# A nanobody against a bacterial lysozyme inhibitor

An arginine near the end of the target's chain offered a long, positively charged side chain at a site made largely of small, polar and hydrophobic residues. The target was the membrane-bound inhibitor of C-type lysozyme from Acidobacteriaceae, and our binder was a nanobody. All structures and binding effects here were computed and would need confirming by experiment.

Target sequence: MLKQMILQVILAAAFGYGSLAAATDLTIHLKGSQPLSRITLQYQCDEQGVKMGLPAGPFPVEYVNGGGNSLAILPVGKNTLIFANIISGSGARYAANQYIWWDAAGRGTTFSSDSLAGKMQSACHRVAAK

Starting nanobody: QVQLVESGGGLVQAGGSLRLSCAASESISDFVFMGWFRQAPGPEREFVATILIDDGSTYYRNSVKGRFTISRDNAKNTVYLQMNNMKPEDTAVYYCAAKYSPNRFLEWHYEYWGQGTQVTVSS

A model of the two together, with the target as the first chain:
Amino acid sequence: MLKQMILQVILAAAFGYGSLAAATDLTIHLKGSQPLSRITLQYQCDEQGVKMGLPAGPFPVEYVNGGGNSLAILPVGKNTLIFANIISGSGARYAANQYIWWDAAGRGTTFSSDSLAGKMQSACHRVAAK
Amino acid sequence: QVQLVESGGGLVQAGGSLRLSCAASESISDFVFMGWFRQAPGPEREFVATILIDDGSTYYRNSVKGRFTISRDNAKNTVYLQMNNMKPEDTAVYYCAAKYSPNRFLEWHYEYWGQGTQVTVSS
């Protein structure tokens, strides 16, 4: 009884640490009452994208729109990065730190990095849902 | 160039129904969104409804929710707007639009547009 309870507490603590360390919530209050909308599209990028920290296989990009904002949320390395929409001639162009996510869907999608170590660019494409 | 051709507009009594169609000259599977906007005299084009082509998720202007239904038929490269329980304030030119990018899809920031079809709701 006591030995089983102690083991359960230790395992729960280990699981708790791992789970809590894996997620962080962000809440931002926007002026007004306009609803936000979210969509998720699946992408796959080439070897250069993997070298920059993108997943090797298909990965989701979540797009959040509303309240005068447009965001792209995608995995880079061990992080979930939030990219803000910036002006472009075509498609949707997003920036976070040294990275640019540029999605023109049927006309091409790129992920690029312009850091002190140099410039890198990856070709990406949308993959079918499901 | 992609061409979008609307049809199905016309005159309807208040409380009546109309179905709009938008035929695309090419496969719609390459778009992210296809949707409907409308313009009455004076105001800018306002969002009515849009559909995410990949999974069929739909988005509506609040004033048309429950009355209008957007749908797609990928095999026919066509998007539909079923308008039920129509009101005089629905009177406008309705435009079909298509978008390759995932941003600002509730705004009239779309890349391709049809010529529009007149919808008139009499009281």
């Amino acid at each position: 009884m006591l030995k089983q309870m102690i083991l359960q507490v230790i395992l729960a603590a280990a699981f708790g640490y791992g789970s809590l360390a894996a997620a962080t919530d962000l809440t931002i209050h926007l002026k007004g009452s306009q609803p936000l909308s979210r969509i998720t599209l699946q992408y796959q990028c080439d070897e250069q994208g993997v070298k920059m920290g993108l997943p090797a296989g298909p990965f989701p990009v979540e797009y959040v729109n509303g309240g005068g904002n447009s965001l792209a949320i995608l995995p880079v390395g061990k992080n979930t990065l939030i990219f803000a929409n910036i002006i472009s001639g075509s498609g949707a162009r997003y920036a976070a730190n040294q990275y640019i996510w540029w999605d023109a869907a049927g006309r091409g999608t790129t992920f690029s990095s312009d850091s002190l170590a140099g410039k890198m660019q990856s070709a990406c494409h949308r993959v079918a849902a499901k | 160039q992609v061409q979008l051709v609307e049809s199905g507009g016309g005159l309807v009594q208040a409380g009546g129904s109309l179905r709009l169609s938008c035929a695309a000259s090419e496969s719609i599977s390459d778009f992210v969104f296809m949707g409907w906007f409308r313009q009455a005299p004076g105001p800018e084009r306002e969002f009515v409804a849009t559909i995410l082509i990949d999974d069929g998720s739909t988005y509506y202007r609040n004033s048309v929710k429950g009355r209008f239904t957007i749908s797609r038929d990928n095999a026919k490269n066509t998007v539909y707007l079923q308008m039920n329980n129509m009101k005089p304030e629905d009177t406008a030119v309705y435009y079909c639009a298509a978008k390759y990018s995932p941003n600002r899809f509730l705004e009239w920031h779309y890349e391709y547009w049809g010529q529009g079809t007149q919808v008139t709701v009499s009281s």

Numbering ran sequentially along each chain, without an antibody scheme. That arginine, Arg126, began in a salt bridge with binder Asp54 and hydrogen-bonded to the CDR1 backbone. Binder Val32 lay against target Leu41, and binder Phe33 and Leu52 against Ile39, while CDR3 spread across the strands around target Asn65. Each mutant was made from, and compared with, the best design so far, which we called the reference.

1. F31M/Y100V/P102I/F105L had a strongly unfavorable predicted effect on binding. No reliable pose emerged. In CDR1, Phe31 had bonded to target Arg126 through its backbone. In CDR3, Tyr100 had covered target Ala105 and Gly106, Pro102 had sat against Tyr63, and Phe105 against Ser37 and Asn65. Removing so many rings probably cost both surface and rigidity, though no single mutation could be blamed.

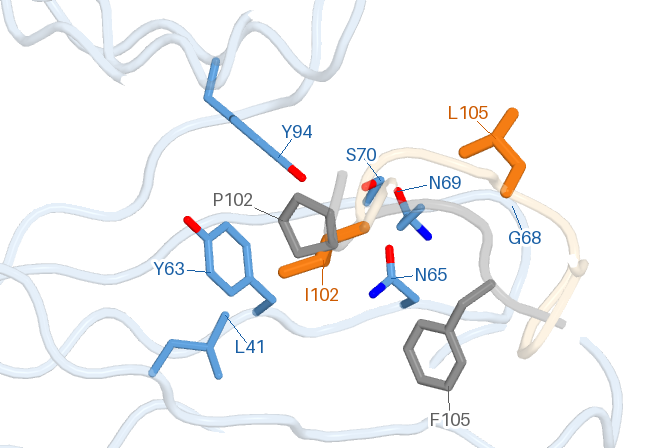
P102I and F105L near target Tyr63, Asn65 and Tyr94, with old side chains in gray, new ones in orange and target residues in blue. These views use one predicted model apiece and draw its polar contacts as dashes; the text follows the consensus of the predictions, so the two can differ.

2. V32L/S101T/N103Q/R104N was evaluated for binding, and the computed call was favorable. The pose shifted. Leu32 stayed on target Leu41, Thr101 added Ala92 to its Gly91 contact, and Gln103 gave up a hydrogen bond to Asn85 while gaining contact with Ser70. Arg104 had bonded only through its backbone, to target Asn65; Asn104 also bonded to Ser70 and the backbone of Gly68 and Asn69. A short amide, able to donate and accept hydrogen bonds, plausibly suited this polar turn. Although Asp54's salt bridge was lost, the mutant became the reference.

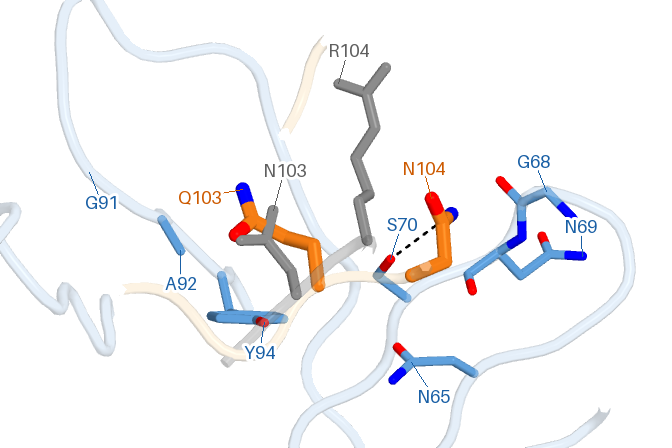
N103Q and R104N beside target Asn65, Gly68, Asn69, Ser70 and Ala92.

3. Predicted binding under D30R/T101S/Q103N/N104Y was impaired. Position 30, in CDR1, had no lasting contact either way. Ser101 and Asn103 recovered their starting contacts, and Asp54's salt bridge returned. Tyr104, however, rested on target Asn69 and Ser70 and kept only its backbone bond to Asn65, suggesting that a bulky ring replaced the amide's bonds poorly.

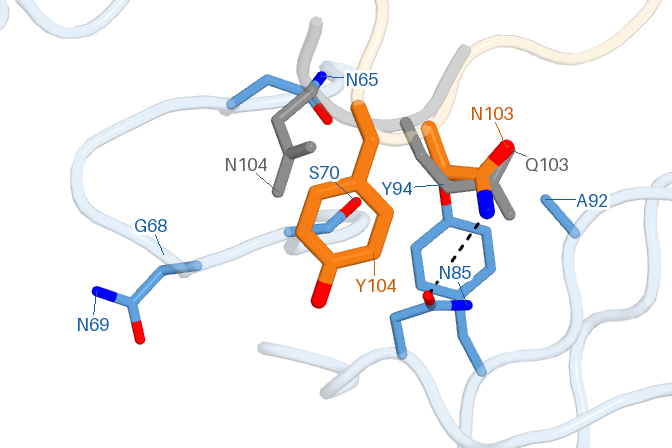
N104Y and Q103N near target Asn65, Asn69, Ser70 and Asn85.

4. For L32M/P102S/N104V/L106G, the modelled effect was strongly unfavorable. The complex could not be placed with confidence. Leu32 had touched target Leu41, Pro102 had touched Tyr63, and Leu106 had only grazed Gln34 and Gly68. Serine and glycine may have loosened CDR3, while valine lacked Asn104's hydrogen-bonding side chain.

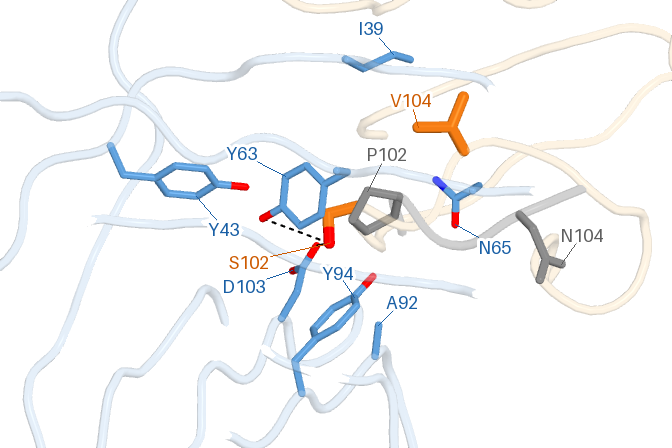
P102S and N104V with target Tyr63, Asn65, Ala92 and Tyr94.

5. L32I/Y100F/T101K/N104H was assessed next, and the prediction was strongly unfavorable. Again there was no dependable pose to inspect. The mutations at 32 and 100 were conservative, but a long, charged lysine replaced the threonine on target Gly91 and Ala92, and a ring replaced Asn104. Crowding was one possible explanation.

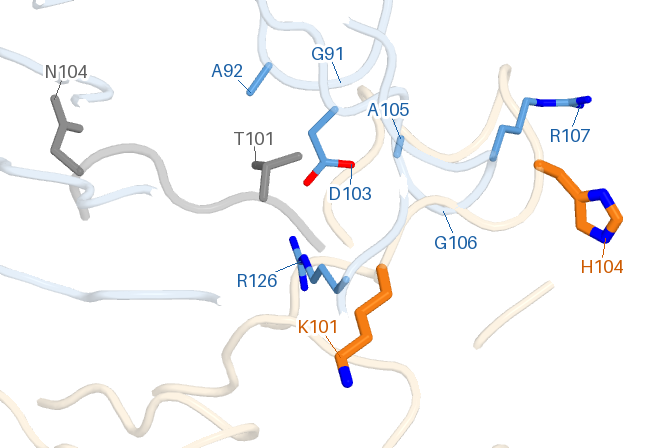
N104H and T101K, laid onto the reference pose, with target Gly91, Ala92, Asp103 and Arg126.

6. Under K99T, predicted binding improved. Neither residue, at the base of CDR3, held a steady target contact. Elsewhere, binder Tyr59 met target Leu36, framework Asn62 bonded to Ser33, and Gln103 bonded to Ser70, while Asn104 lost some backbone-mediated bonds. The shorter, branched side chain may have reseated the loop indirectly. This mutant became the reference.

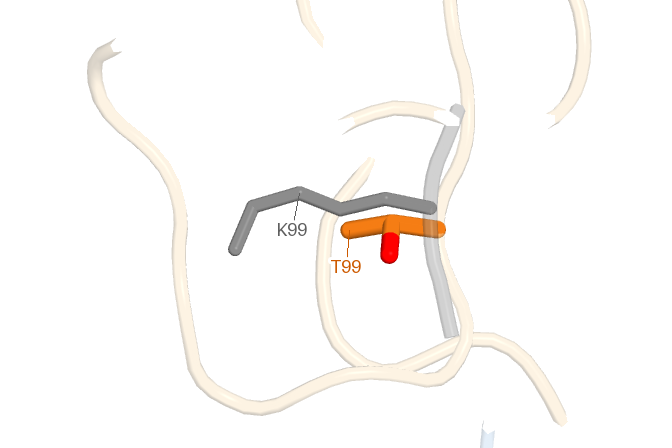
K99T, with no target residue close enough to be drawn.

7. Y59T had an unfavorable computed effect. Tyr59, in CDR2, had packed against target Leu36 and Ser37, whereas threonine only brushed that stretch. It was probably too short to replace the ring.

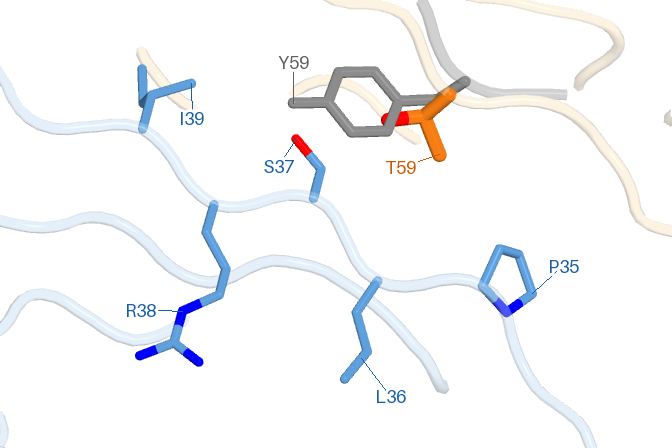
Y59T beside target Pro35, Leu36, Ser37 and Arg38.

8. For P102L, the computed call was strongly unfavorable. Leucine kept the contact with target Tyr63 and the backbone bond to Asn65, but exchanged Ala92 for Asp103. Binder Leu32 left Leu41, and Tyr100 lost its backbone bond to Arg126. This lone mutation suggested that proline's compact shape and constrained backbone helped seat its neighbors.

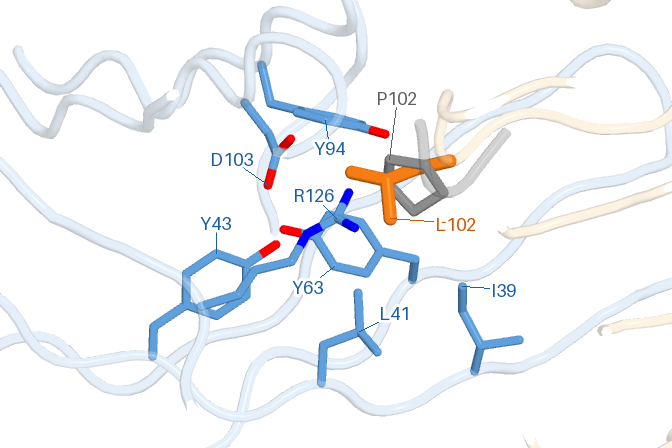
P102L among target Leu41, Tyr63, Tyr94 and Asp103.

9. Modelled binding under F33M/Y59E/Y100G/F105S was severely impaired. No trustworthy pose was found. The mutations stripped aromatic rings from target Ile39, Leu36, Ala105 and the Pro35–Gly66 patch, respectively. Flexible, charged or tiny replacements presumably could not cover those surfaces.

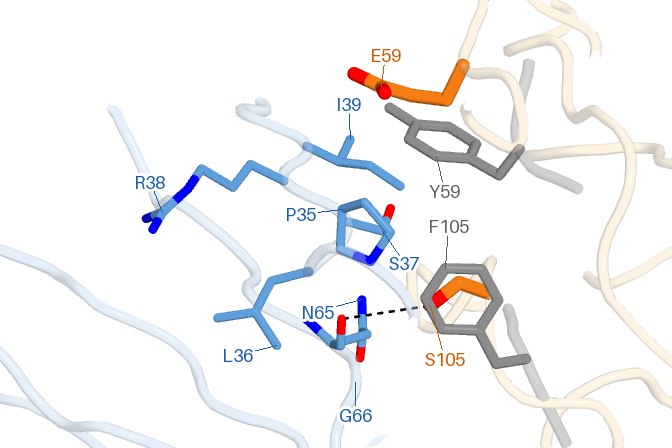
F105S and Y59E near target Pro35, Leu36, Ser37, Asn65 and Gly66.

10. D30Y/T101G/P102A/Y112G had a strongly unfavorable predicted effect. Tyr30 gained a backbone bond to target Gly106, and position 112 stayed out of steady contact. But Gly101 only skimmed target Gly91, and Ala102 lost Ala92 while keeping Tyr63. A smaller, looser CDR3 may have outweighed the gains, which included Asp54's salt bridge.

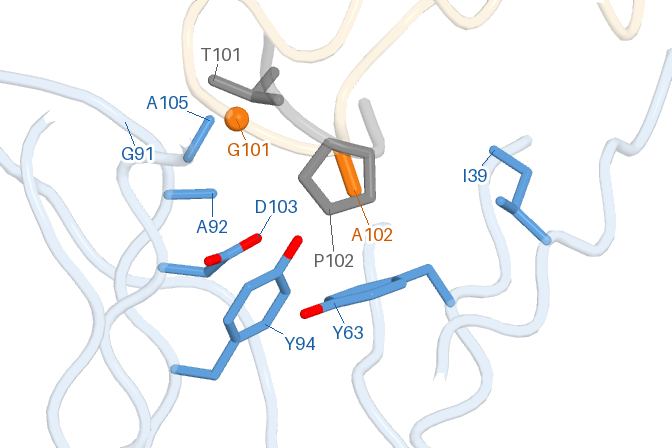
P102A and T101G near target Tyr63, Gly91, Ala92 and Asp103.

11. Q103E/N104R/F105Y/Y112W was evaluated, and the predicted verdict was strongly unfavorable. Its pose remained uncertain. In the reference, Gln103 bonded to target Ser70 and Asn85, Asn104 to Ser37 and Asn65, and Phe105 packed alongside; Tyr112 had no steady partner. Swapping neutral amides for charges may have disrupted this network, although arginine had been accommodated at 104 at the start.

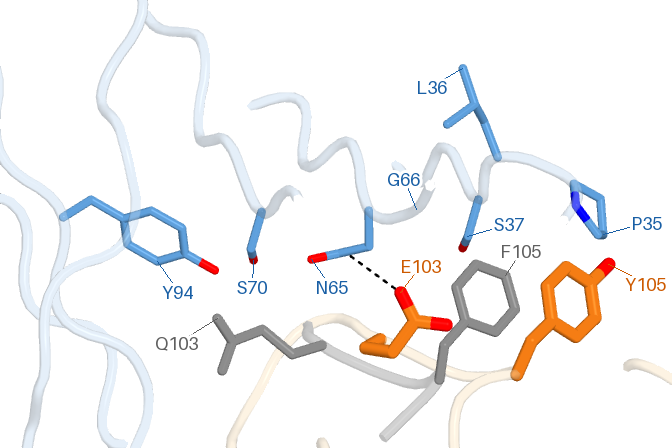
Q103E and F105Y with target Pro35, Ser37, Asn65, Ser70 and Tyr94.

12. Under L32F, predicted binding was impaired. Phenylalanine kept leucine's contacts with target Leu41 and Arg126 and added Tyr63, Asp103 and Ala105. Yet binder Tyr100 lost its bond to Arg126, Gln103 left Ala92, and Tyr59 left Leu36. The larger ring seemed to gain its contacts at the expense of the fit elsewhere.

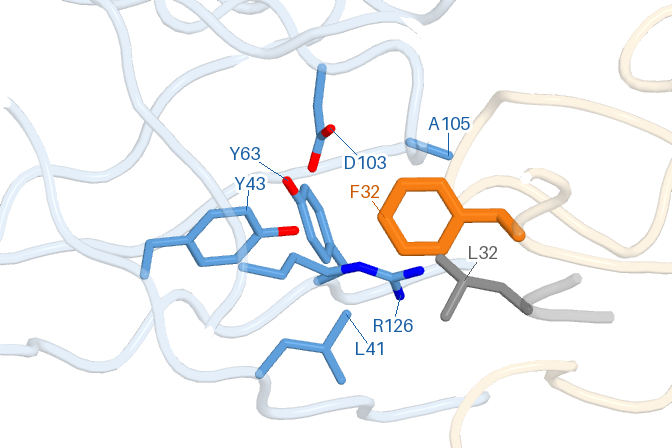
L32F among target Leu41, Tyr63, Asp103, Ala105 and Arg126.

13. For F105H, the modelled effect was unfavorable. Histidine stayed on target Asn65 and Gly66 and bonded to the latter's backbone, but lost Pro35, Leu36 and Ser37. Binder Asn62 also lost its bond to Ser33. The new polar bond apparently did not repay the lost nonpolar coverage.

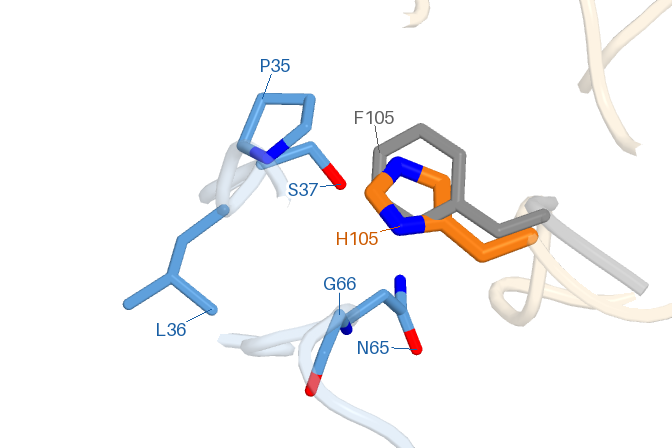
F105H beside target Pro35, Leu36, Ser37, Asn65 and Gly66.

14. Y100Q was assessed, and the computed call was neutral, leaving the reference in place. Like tyrosine, glutamine packed on target Ala105 and bonded to Arg126 through its backbone. An aromatic ring therefore seemed dispensable here.

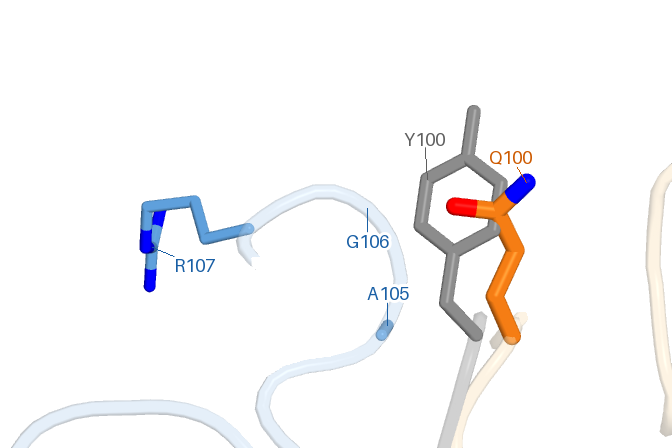
Y100Q near target Ala105, Gly106 and Arg107.

15. Predicted binding under D54E/D55G/E107P/H109K was improved. In CDR2, Glu54 formed the salt bridge to target Arg126 that the reference lacked, plausibly through its extra reach. In CDR3, His109 had grazed target Ser70, whereas Lys109 bonded to Ser88 and the Gly91 backbone. Positions 55 and 107 had no steady contacts before or after, and Tyr100 lost its bond to Arg126. The credit could not be divided, and all four mutations were kept.

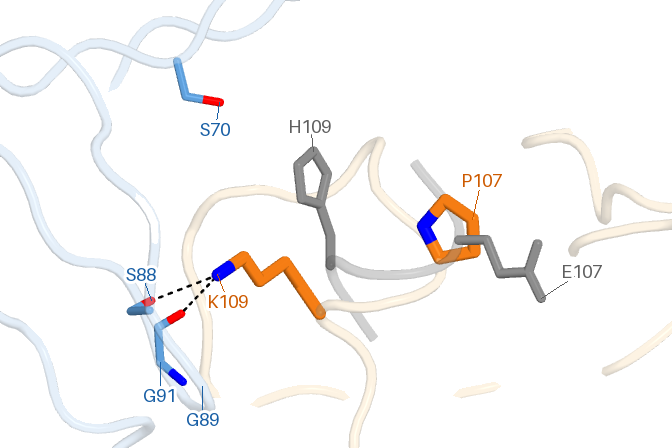
H109K and E107P near target Ser70, Ser88, Gly89 and Gly91.

That mutant was the best overall, combining the mutations of mutants 2, 6 and 15. It had a confidently modelled interface and far better predicted binding than the start.

Final nanobody: QVQLVESGGGLVQAGGSLRLSCAASESISDFLFMGWFRQAPGPEREFVATILIEGGSTYYRNSVKGRFTISRDNAKNTVYLQMNNMKPEDTAVYYCAATYTPQNFLPWKYEYWGQGTQVTVSS

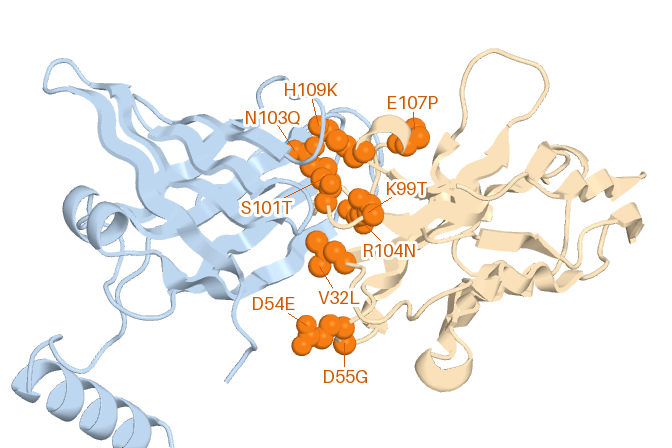
The final complex, target in pale blue and binder in pale orange, with side chains that differ from the start as orange spheres.

So what did this target want? The predictions favored proline at binder position 102 against target Tyr63, phenylalanine at 105 across Pro35–Ser37 and Asn65, tyrosine at 59 near Ser37, and leucine over phenylalanine at 32 on Leu41. They preferred threonine to lysine at 99 and tolerated glutamine at 100, while Phe33 and Leu52 remained on target Ile39.

On evidence from grouped mutations only, they also favored threonine at 101, neutral amides at 103 and 104 facing the target's serines and asparagines, glutamate at 54 for Arg126, and lysine at 109 for the Ser88 loop. They argued against replacing Pro102, shrinking the rings at 59 and 105, or adding bulk at 32 merely to touch more of the target.